Designing a minibinder against a Ferroglobus response regulator receiver protein

A glutamate projects from a helix of the response regulator receiver protein from Ferroglobus, placing a negative charge beside a nonpolar patch of proline, valine and isoleucine. This is the target site for a minibinder of 94 residues.

Target sequence: MGLKVLVVEDDPVVREILKTILKDHFVIEADNGEEAVKLYKYHKPDVVLMDIVLPDKDRIQATEEILKEDENAVIIGITAFAAAKKEAMLKAGAKEVIEKPLNRTKILEAIERYAKAK

Starting binder sequence: QKELKKKRKIRMKELFKKYAKKLGLKTNNPKFHERFLNALIDNFLIIAGEAEKDKGEKTLTFDVDGEKFTIKLNKAFIKELRKLIIEYLREERQ

Structure prediction before any mutation:
């Protein structure tokens, strides 16, 4: 049985890649942080994949806002940016930050690791 | 179901043929085309990031099963690559 995965990504190619990786899950899509917060509250997904892009402030703020509403939220970051953006997301409360290029195994393993642990 | 799988396979071959010349591919091996496209997808963010820089043309070389392919990076190429990847992934999911 698949999980509900909220994918926060504004690049259509990356979003299609993530949807293909997650084909056995139920995918909810947001293309910005504000929409992600609204959809989190409504759907209560099992995990959030937060792709950090420029400008990145709304992704970090969305992570913080989601965790204020649900301290048990599972947020996994995805970033192309070096250690500085990874550190900022971890500080905001992400469980893990996966560096690009996208790795199907790493994404699925992170979901398995954190979503099942609740 | 058999007929839908056949029809999808034909569309995937035609889709790749459509873009092969634009991508500068020199092989006609269908299995190689699929593996090369997957390599492009896996590396898309690197390819797109390099092409967005205002540095003129660059090349990237991909090694797929011991065969090397070189592509030229520019904004026009990335626009076509985006279309190809999206069409391919949507067909694969059906």

All structures here are computed, and the effect of each substitution is inferred from the predicted interface rather than measured.

The glutamate is the target's Glu16. From the binder's third helix, Arg90 and Arg93 form salt bridges with it, while Arg82 pairs with target Asp11. Binder Ile85, Ile86 and Leu89 lie along the target helix between Pro12 and Thr20. From the binder's second helix, Ile41 meets target Ile17, Phe44 meets target Val13, Leu45 reaches target Val14 and Lys100, and Ile46 rests against target Pro101. Each round alters the best design so far, called the incumbent.

Round 1. Is the effect of I41L on predicted affinity enhancing, neutral or detrimental?

Result: Neutral. Binder Ile41 sits against target Ile17, whereas leucine, the same size but branched differently, only grazes it. The looser fit appears to cost little, and the starting design remains the incumbent.

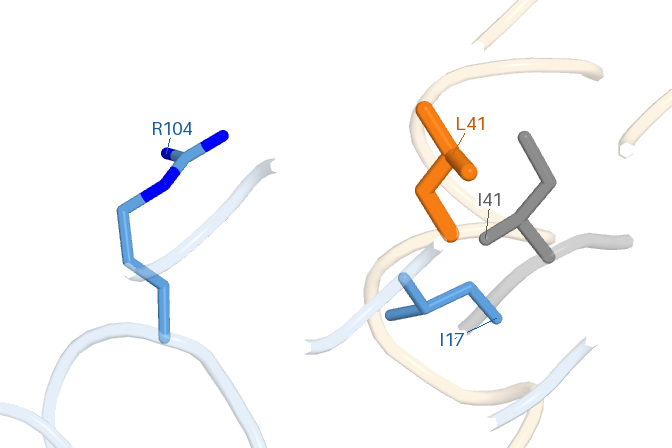
I41L is shown near target Ile17 and Arg104, with the old side chain gray, the new one orange and the target's residues blue. The close-ups each come from a single predicted structure, whose polar contacts are dashed; the discussion ignores those that don't recur across predictions.

Round 2. If the incumbent acquires F44I+R93L, which way does predicted binding move?

Result: Downward, most likely. Binder Phe44 covers target Val13, while binder Arg93 pairs with target Glu16 and hydrogen bonds to its backbone and to target Thr20. Leucine can supply none of those polar interactions, a plausible cost. However, the variant cannot be placed reliably on the target, and either substitution could be responsible. Neither is kept.

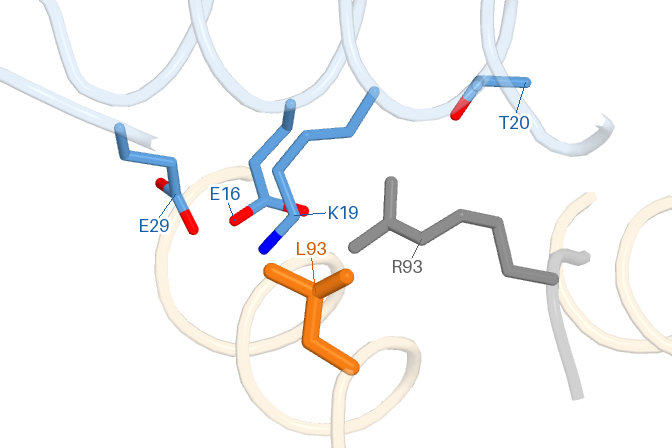
R93L is laid onto the earlier design's pose beside target Glu16, Lys19 and Thr20.

Round 3. What does I46L+I86M do to the binder's modelled affinity?

Result: It lowers it. Binder Ile46 touches target Pro101, and binder Ile86 nestles among target Pro12, Val13 and Glu16. Both replacements are nonpolar, yet the variant's placement becomes uncertain. Shape may therefore matter at one or both positions, and both isoleucines stay.

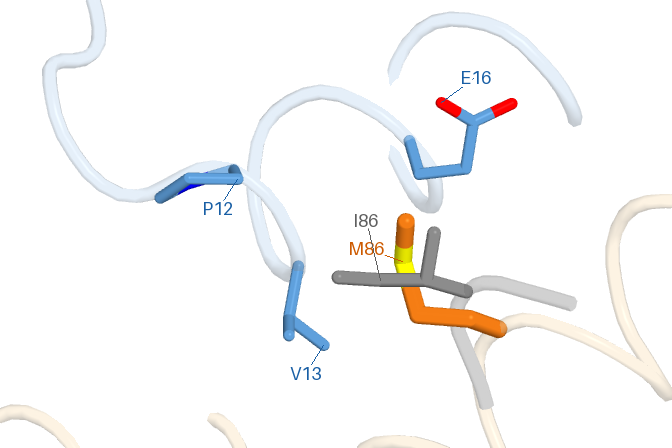
I86M is shown with target Pro12, Val13 and Glu16.

Round 4. How would you describe the expected impact of L89R+E92Q+R93H on binding?

Result: Negative, most likely. Binder Leu89 lies across target Glu16, Ile17 and Thr20, binder Glu92 just brushes that threonine, and binder Arg93 bridges to the glutamate. No dependable arrangement emerges for the variant, which is dropped. Arginine may be awkward in the leucine's seat, and histidine is shorter than arginine and usually uncharged, but these effects cannot be separated.

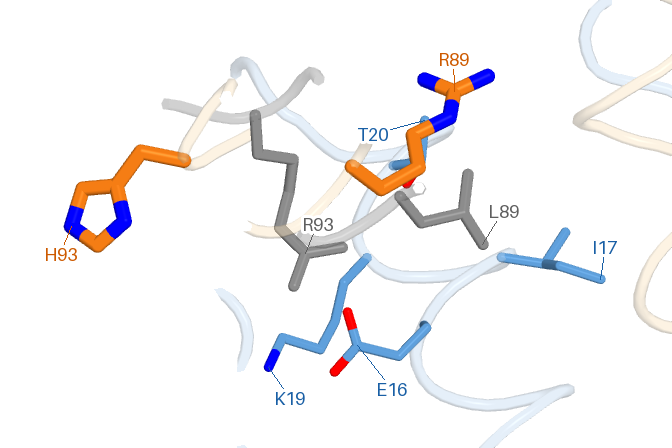
R93H and L89R are shown with target Glu16, Ile17, Lys19 and Thr20.

Round 5. Which tag fits the prediction for F44Y: better, worse or tie?

Result: Better. Binder Phe44 contacts target Val13. Tyrosine keeps that contact, extends to target Val14 and Asp11, and hydrogen bonds to the aspartate. A ring tipped with a hydroxyl seems well suited to a nonpolar patch with an acidic edge. The gain comes even though binder Ile46 leaves target Pro101 and binder Arg82 loses its salt bridge to target Asp11. F44Y joins the incumbent.

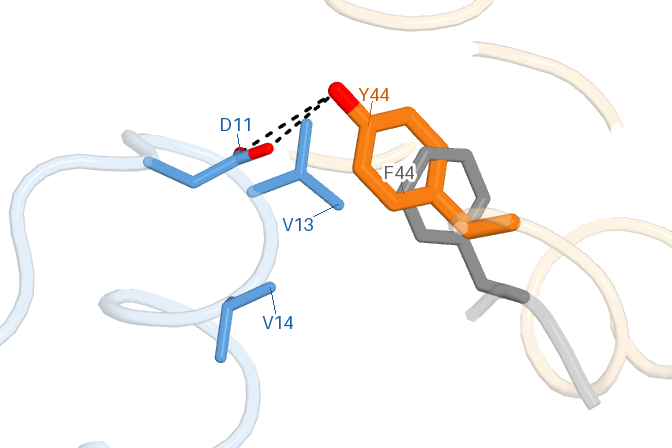
F44Y is shown with target Asp11, Val13 and Val14.

Round 6. Would you class R8K+L89A as enhancing, neutral or detrimental to computed affinity?

Result: Detrimental. Binder position 8 has no lasting target contact with either residue. Binder Leu89 touches target Glu16 and Ile17 and makes a backbone hydrogen bond to Thr20, while alanine retains only the glutamate contact. Other contacts rearrange, with binder Ile85 reaching target Ile17 and binder Tyr44 leaving target Val14. The shortened side chain is the likelier cause, though this pair cannot prove it. The incumbent stands.

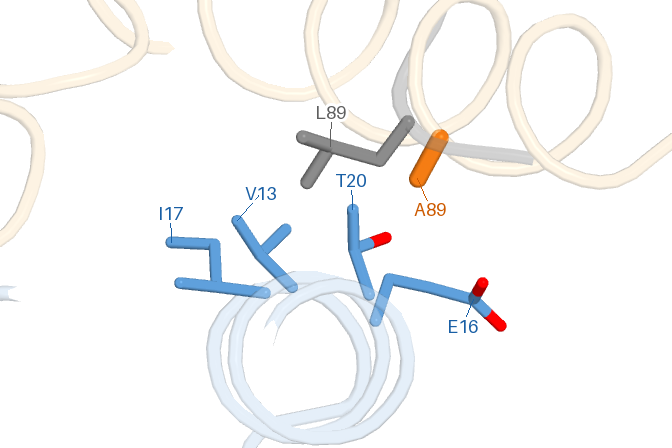
L89A is shown with target Val13, Glu16, Ile17 and Thr20.

Round 7. Suppose the incumbent takes on Y44R+L89Q+R93Y: where does modelled binding go?

Result: Far downward, most likely. Together these replace the binder's ring at target Asp11 and the valines, its leucine over target Ile17, and an arginine paired with target Glu16. The variant has no trustworthy docked position, so the loss cannot be divided among them. All are discarded.

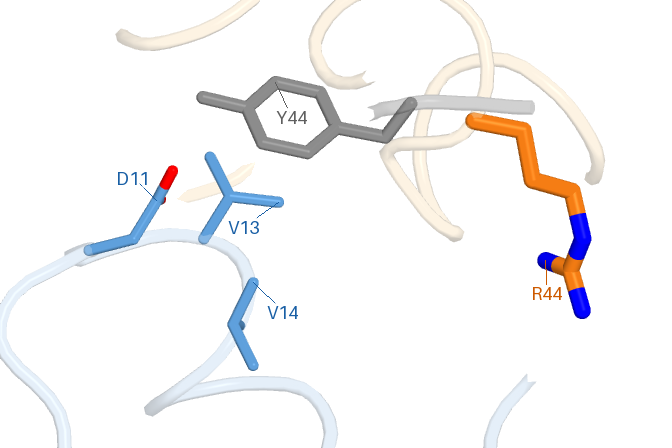
Y44R is laid onto the earlier design's pose beside target Asp11, Val13 and Val14.

Round 8. What does Q1S+L60F do to predicted affinity?

Result: Nothing meaningful; it holds steady. Binder position 1 lies in a loop and position 60 in the first strand. Neither engages the target consistently before or after, which probably explains the tie. The incumbent is unchanged.

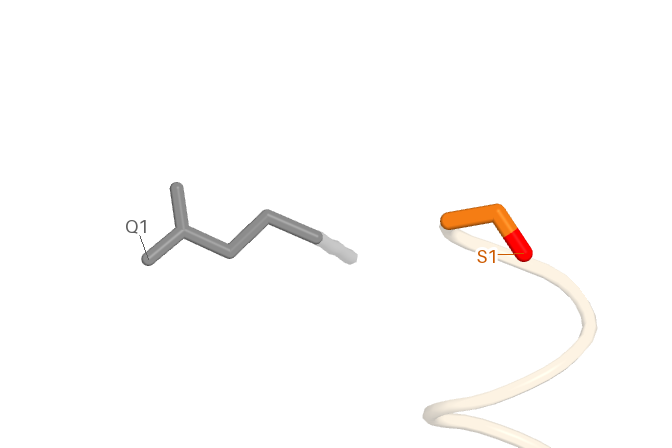
Q1S is shown with the old binder laid onto the new pose and no target residue close enough to draw.

Round 9. What sort of impact is Y44N+I86V expected to have on binding?

Result: Negative, most likely. Binder Asn44 gives up the tyrosine's hold on target Asp11, Val13 and Val14 and merely skims target Lys100. Binder Val86 keeps target Val13 and Glu16 but no longer reaches Pro12. The binder shifts, its Leu45 leaving target Lys100 and its Ile85 leaving target Val13, although its Arg82 regains target Asp11. Smaller side chains seem to cover this patch less well, and the pair is rejected.

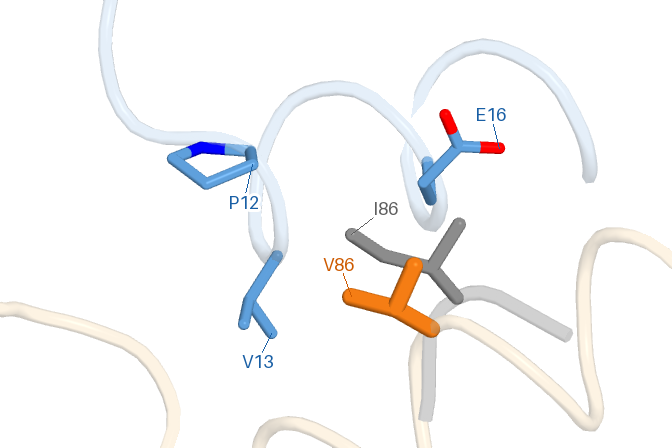
I86V is shown with target Pro12, Val13 and Glu16.

Round 10. Should the prediction for L89A alone be tagged better, worse or tie?

Result: Worse. Binder Leu89 lies against target Glu16 and Ile17, and with alanine there the complex cannot be modelled with confidence. This isolates what round 6 suggests: trimming the leucine is harmful by itself, presumably because a methyl group cannot cover the same surface. Leu89 stays.

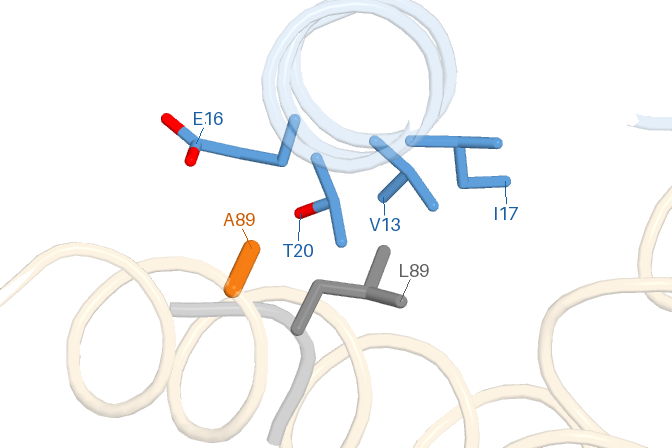
L89A appears beside target Val13, Glu16, Ile17 and Thr20.

Round 11. For modelled affinity, is L45M+I86K+R90Q enhancing, neutral or detrimental?

Result: Strongly detrimental. In the incumbent, Leu45 touches target Lys100, Ile86 sits by target Pro12, Val13 and Glu16, and Arg90 pairs with that glutamate. The variant puts a charge into a largely nonpolar seat and removes one from a salt bridge. Either could hurt, but without a reliable structure the methionine cannot be cleared. None is kept.

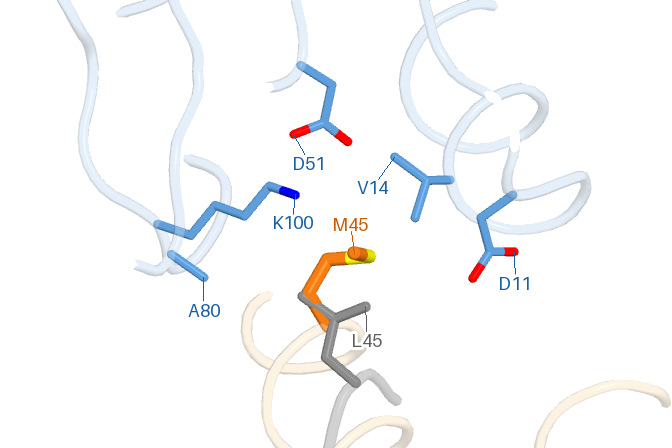
L45M is shown with target Val14, Asp51, Ala80 and Lys100.

Round 12. If the incumbent acquires R90F, in which direction does computed binding move?

Result: Sharply downward, most likely. Binder Arg90 lies against target Glu16 and complements its charge. Phenylalanine offers that carboxylate only a nonpolar ring, and the variant finds no convincing placement. As a lone substitution, it suggests that this salt bridge matters, and Arg90 is retained.

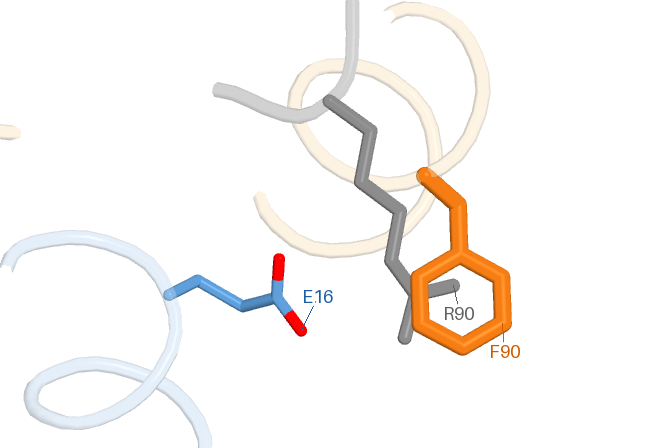
R90F is laid onto the earlier design's pose beside target Glu16.

Round 13. What does L45R do to the binder's expected affinity?

Result: It raises it. Binder Leu45 touches target Lys100, whereas arginine stretches along target Val14, Ala80 and Leu102 and forms a salt bridge with target Asp51. Its long chain and charged tip appear to use a region that leucine leaves unoccupied. L45R is carried forward with F44Y.

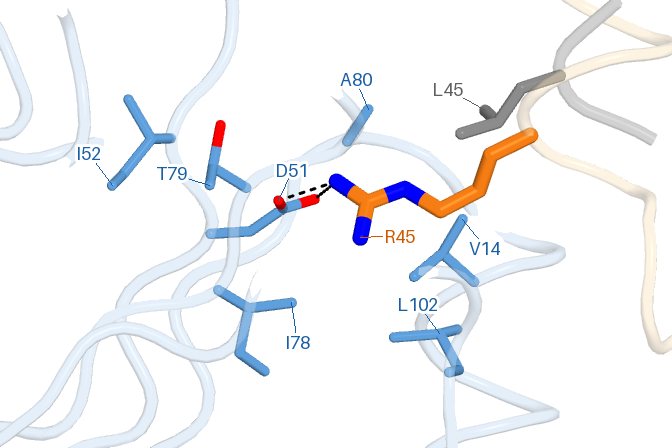
L45R is shown with target Val14, Asp51, Ala80 and Leu102.

Round 14. How would you describe the impact of R35K+R45D+I85L on predicted binding?

Result: Negligible, most likely. Binder Asp45 loses the bridge to target Asp51 and makes only glancing contact with target Val14, Lys100 and Pro101. Binder position 85 still meets target Val13, position 35 has no regular partner either way, and binder Ile86 picks up target Pro12. The contacts do not explain why losing the arginine costs so little. The incumbent keeps Arg45.

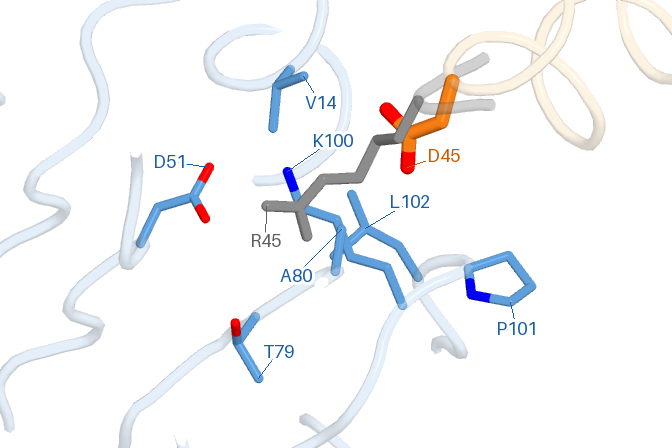
R45D is shown with target Val14, Asp51, Lys100 and Pro101.

Round 15. With Arg45 in the binder, is L89A predicted to be better, worse or a tie?

Result: Worse. Binder Leu89 spans target Glu16, Ile17 and Thr20, but alanine reaches only the glutamate. Binder Arg90 also stops nestling against that residue. Binder Ile85 gains contact with target Ile17, apparently without making up the loss, and the leucine remains.

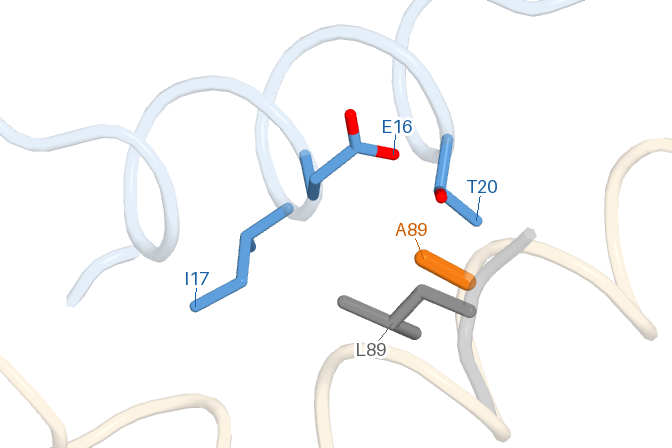
L89A is shown with target Glu16, Ile17 and Thr20.

Round 16. Is the computed effect of I41V+R45D+E92L on affinity enhancing, neutral or detrimental?

Result: Enhancing. Binder Val41 preserves the contact with target Ile17. Binder Asp45 gives up the bridge to target Asp51, settles against target Lys100 and Pro101, and hydrogen bonds to the backbone of target Leu102. Binder Leu92 meets target Thr20, where the glutamate has no stable contact, and binder Ile86 gains target Pro12. R45D also appears in the tie of round 14, and no single substitution can be credited here. All three enter the incumbent.

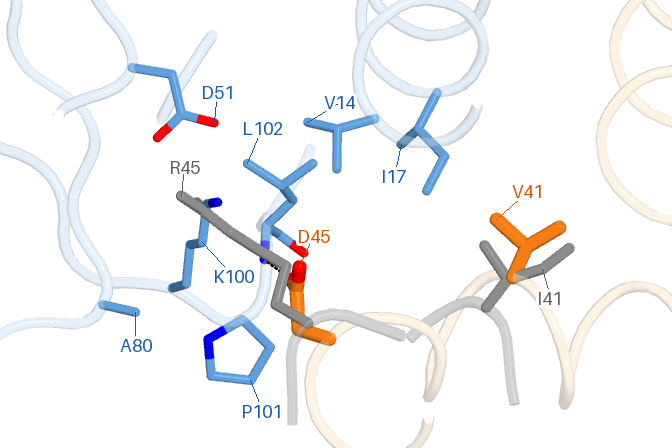
R45D and I41V are shown with target Ile17, Asp51, Lys100, Pro101 and Leu102.

Round 17. If this incumbent acquires L89A, which way is binding expected to move?

Result: Downward, most likely. Binder Ala89 touches target Glu16 and makes a backbone hydrogen bond to Thr20, but loses the leucine's cover of target Ile17 and Thr20. Binder Ile85 again reaches target Ile17, while binder Tyr44 and Ile86 lose their close fit against target Asp11 and Pro12, respectively. The leucine's bulk seems useful in each background tested, and it stays.

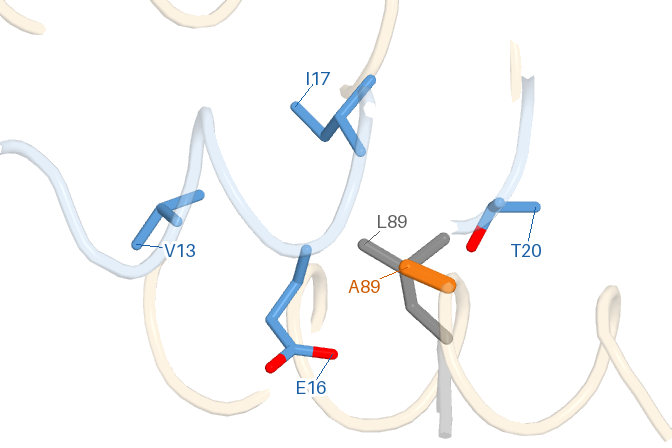
L89A is drawn alongside target Val13, Glu16, Ile17 and Thr20.

Round 18. What does M12Q+I85L do to modelled affinity?

Result: It raises it. Binder position 12, in the first helix, has no persistent target contact as methionine or glutamine, and binder Leu85 rests on target Val13 just as isoleucine does. The contacts do not explain the gain or reveal which substitution supplies it. Both are carried forward.

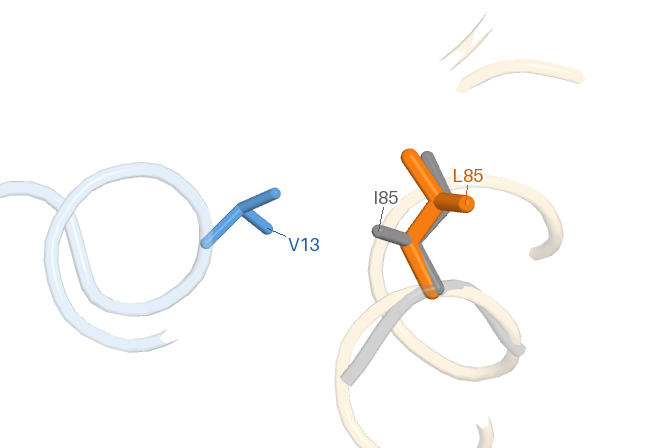
I85L is shown with target Val13.

Round 19. What impact does E80D+E87Q have on predicted binding?

Result: Negligible, most likely. Both positions lie in the binder's third helix, but neither holds a target contact before or after. Shortening one acid and neutralizing the other seems to matter little, and neither substitution is adopted.

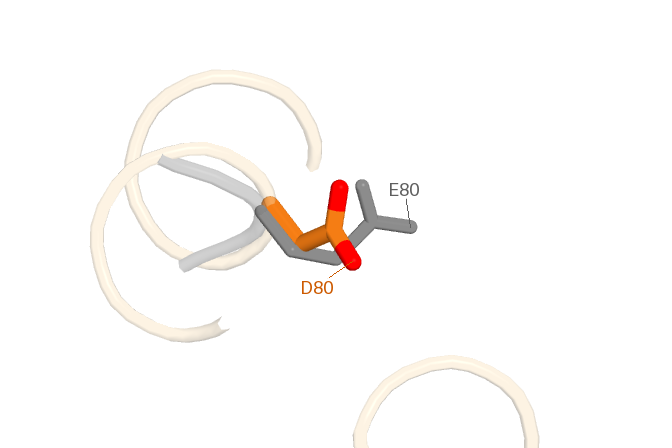
E80D is shown with no target residue close enough to draw.

The best design overall is the incumbent from round 18, which differs from the start by M12Q+I41V+F44Y+L45D+I85L+E92L. It is predicted to bind far better than the starting design, and its interface is modelled with confidence.

Final binder sequence: QKELKKKRKIRQKELFKKYAKKLGLKTNNPKFHERFLNALVDNYDIIAGEAEKDKGEKTLTFDVDGEKFTIKLNKAFIKELRKLLIEYLRELRQ

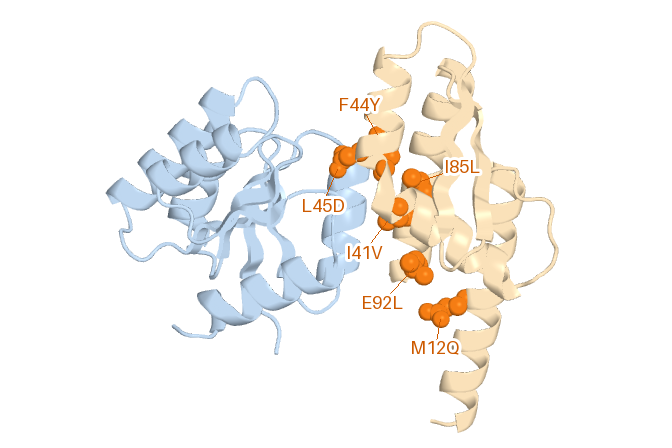
The whole final complex is shown with the target pale blue, the binder pale orange and the side chains that differ from the start as orange spheres.

What, then, does this target want from a binder? The predictions favor nonpolar cover of its helix, bordered by matched polar groups. Binder Ile86 fits against target Pro12, Val13 and Glu16, and binder Leu89 spans target Glu16, Ile17 and Thr20. Binder positions 41 and 85, facing target Ile17 and Val13, accept more than one branched nonpolar residue. At binder position 44, tyrosine is favored, covering target Val13 and Val14 while hydrogen bonding to Asp11. Binder Arg90 and Arg93 answer the charge of target Glu16, with the cleaner evidence at position 90.

Binder position 45 accommodates either charge, apparently because each can find a partner: arginine reaches target Asp51, while aspartate forms a salt bridge with target Lys100 in the final design. The predictions disfavor shrinking binder Leu89 to alanine or replacing Arg90 with a nonpolar ring. Less directly, since the evidence comes from combined substitutions, they also disfavor removing the binder's ring at position 44 or replacing its Ile86 or Arg93.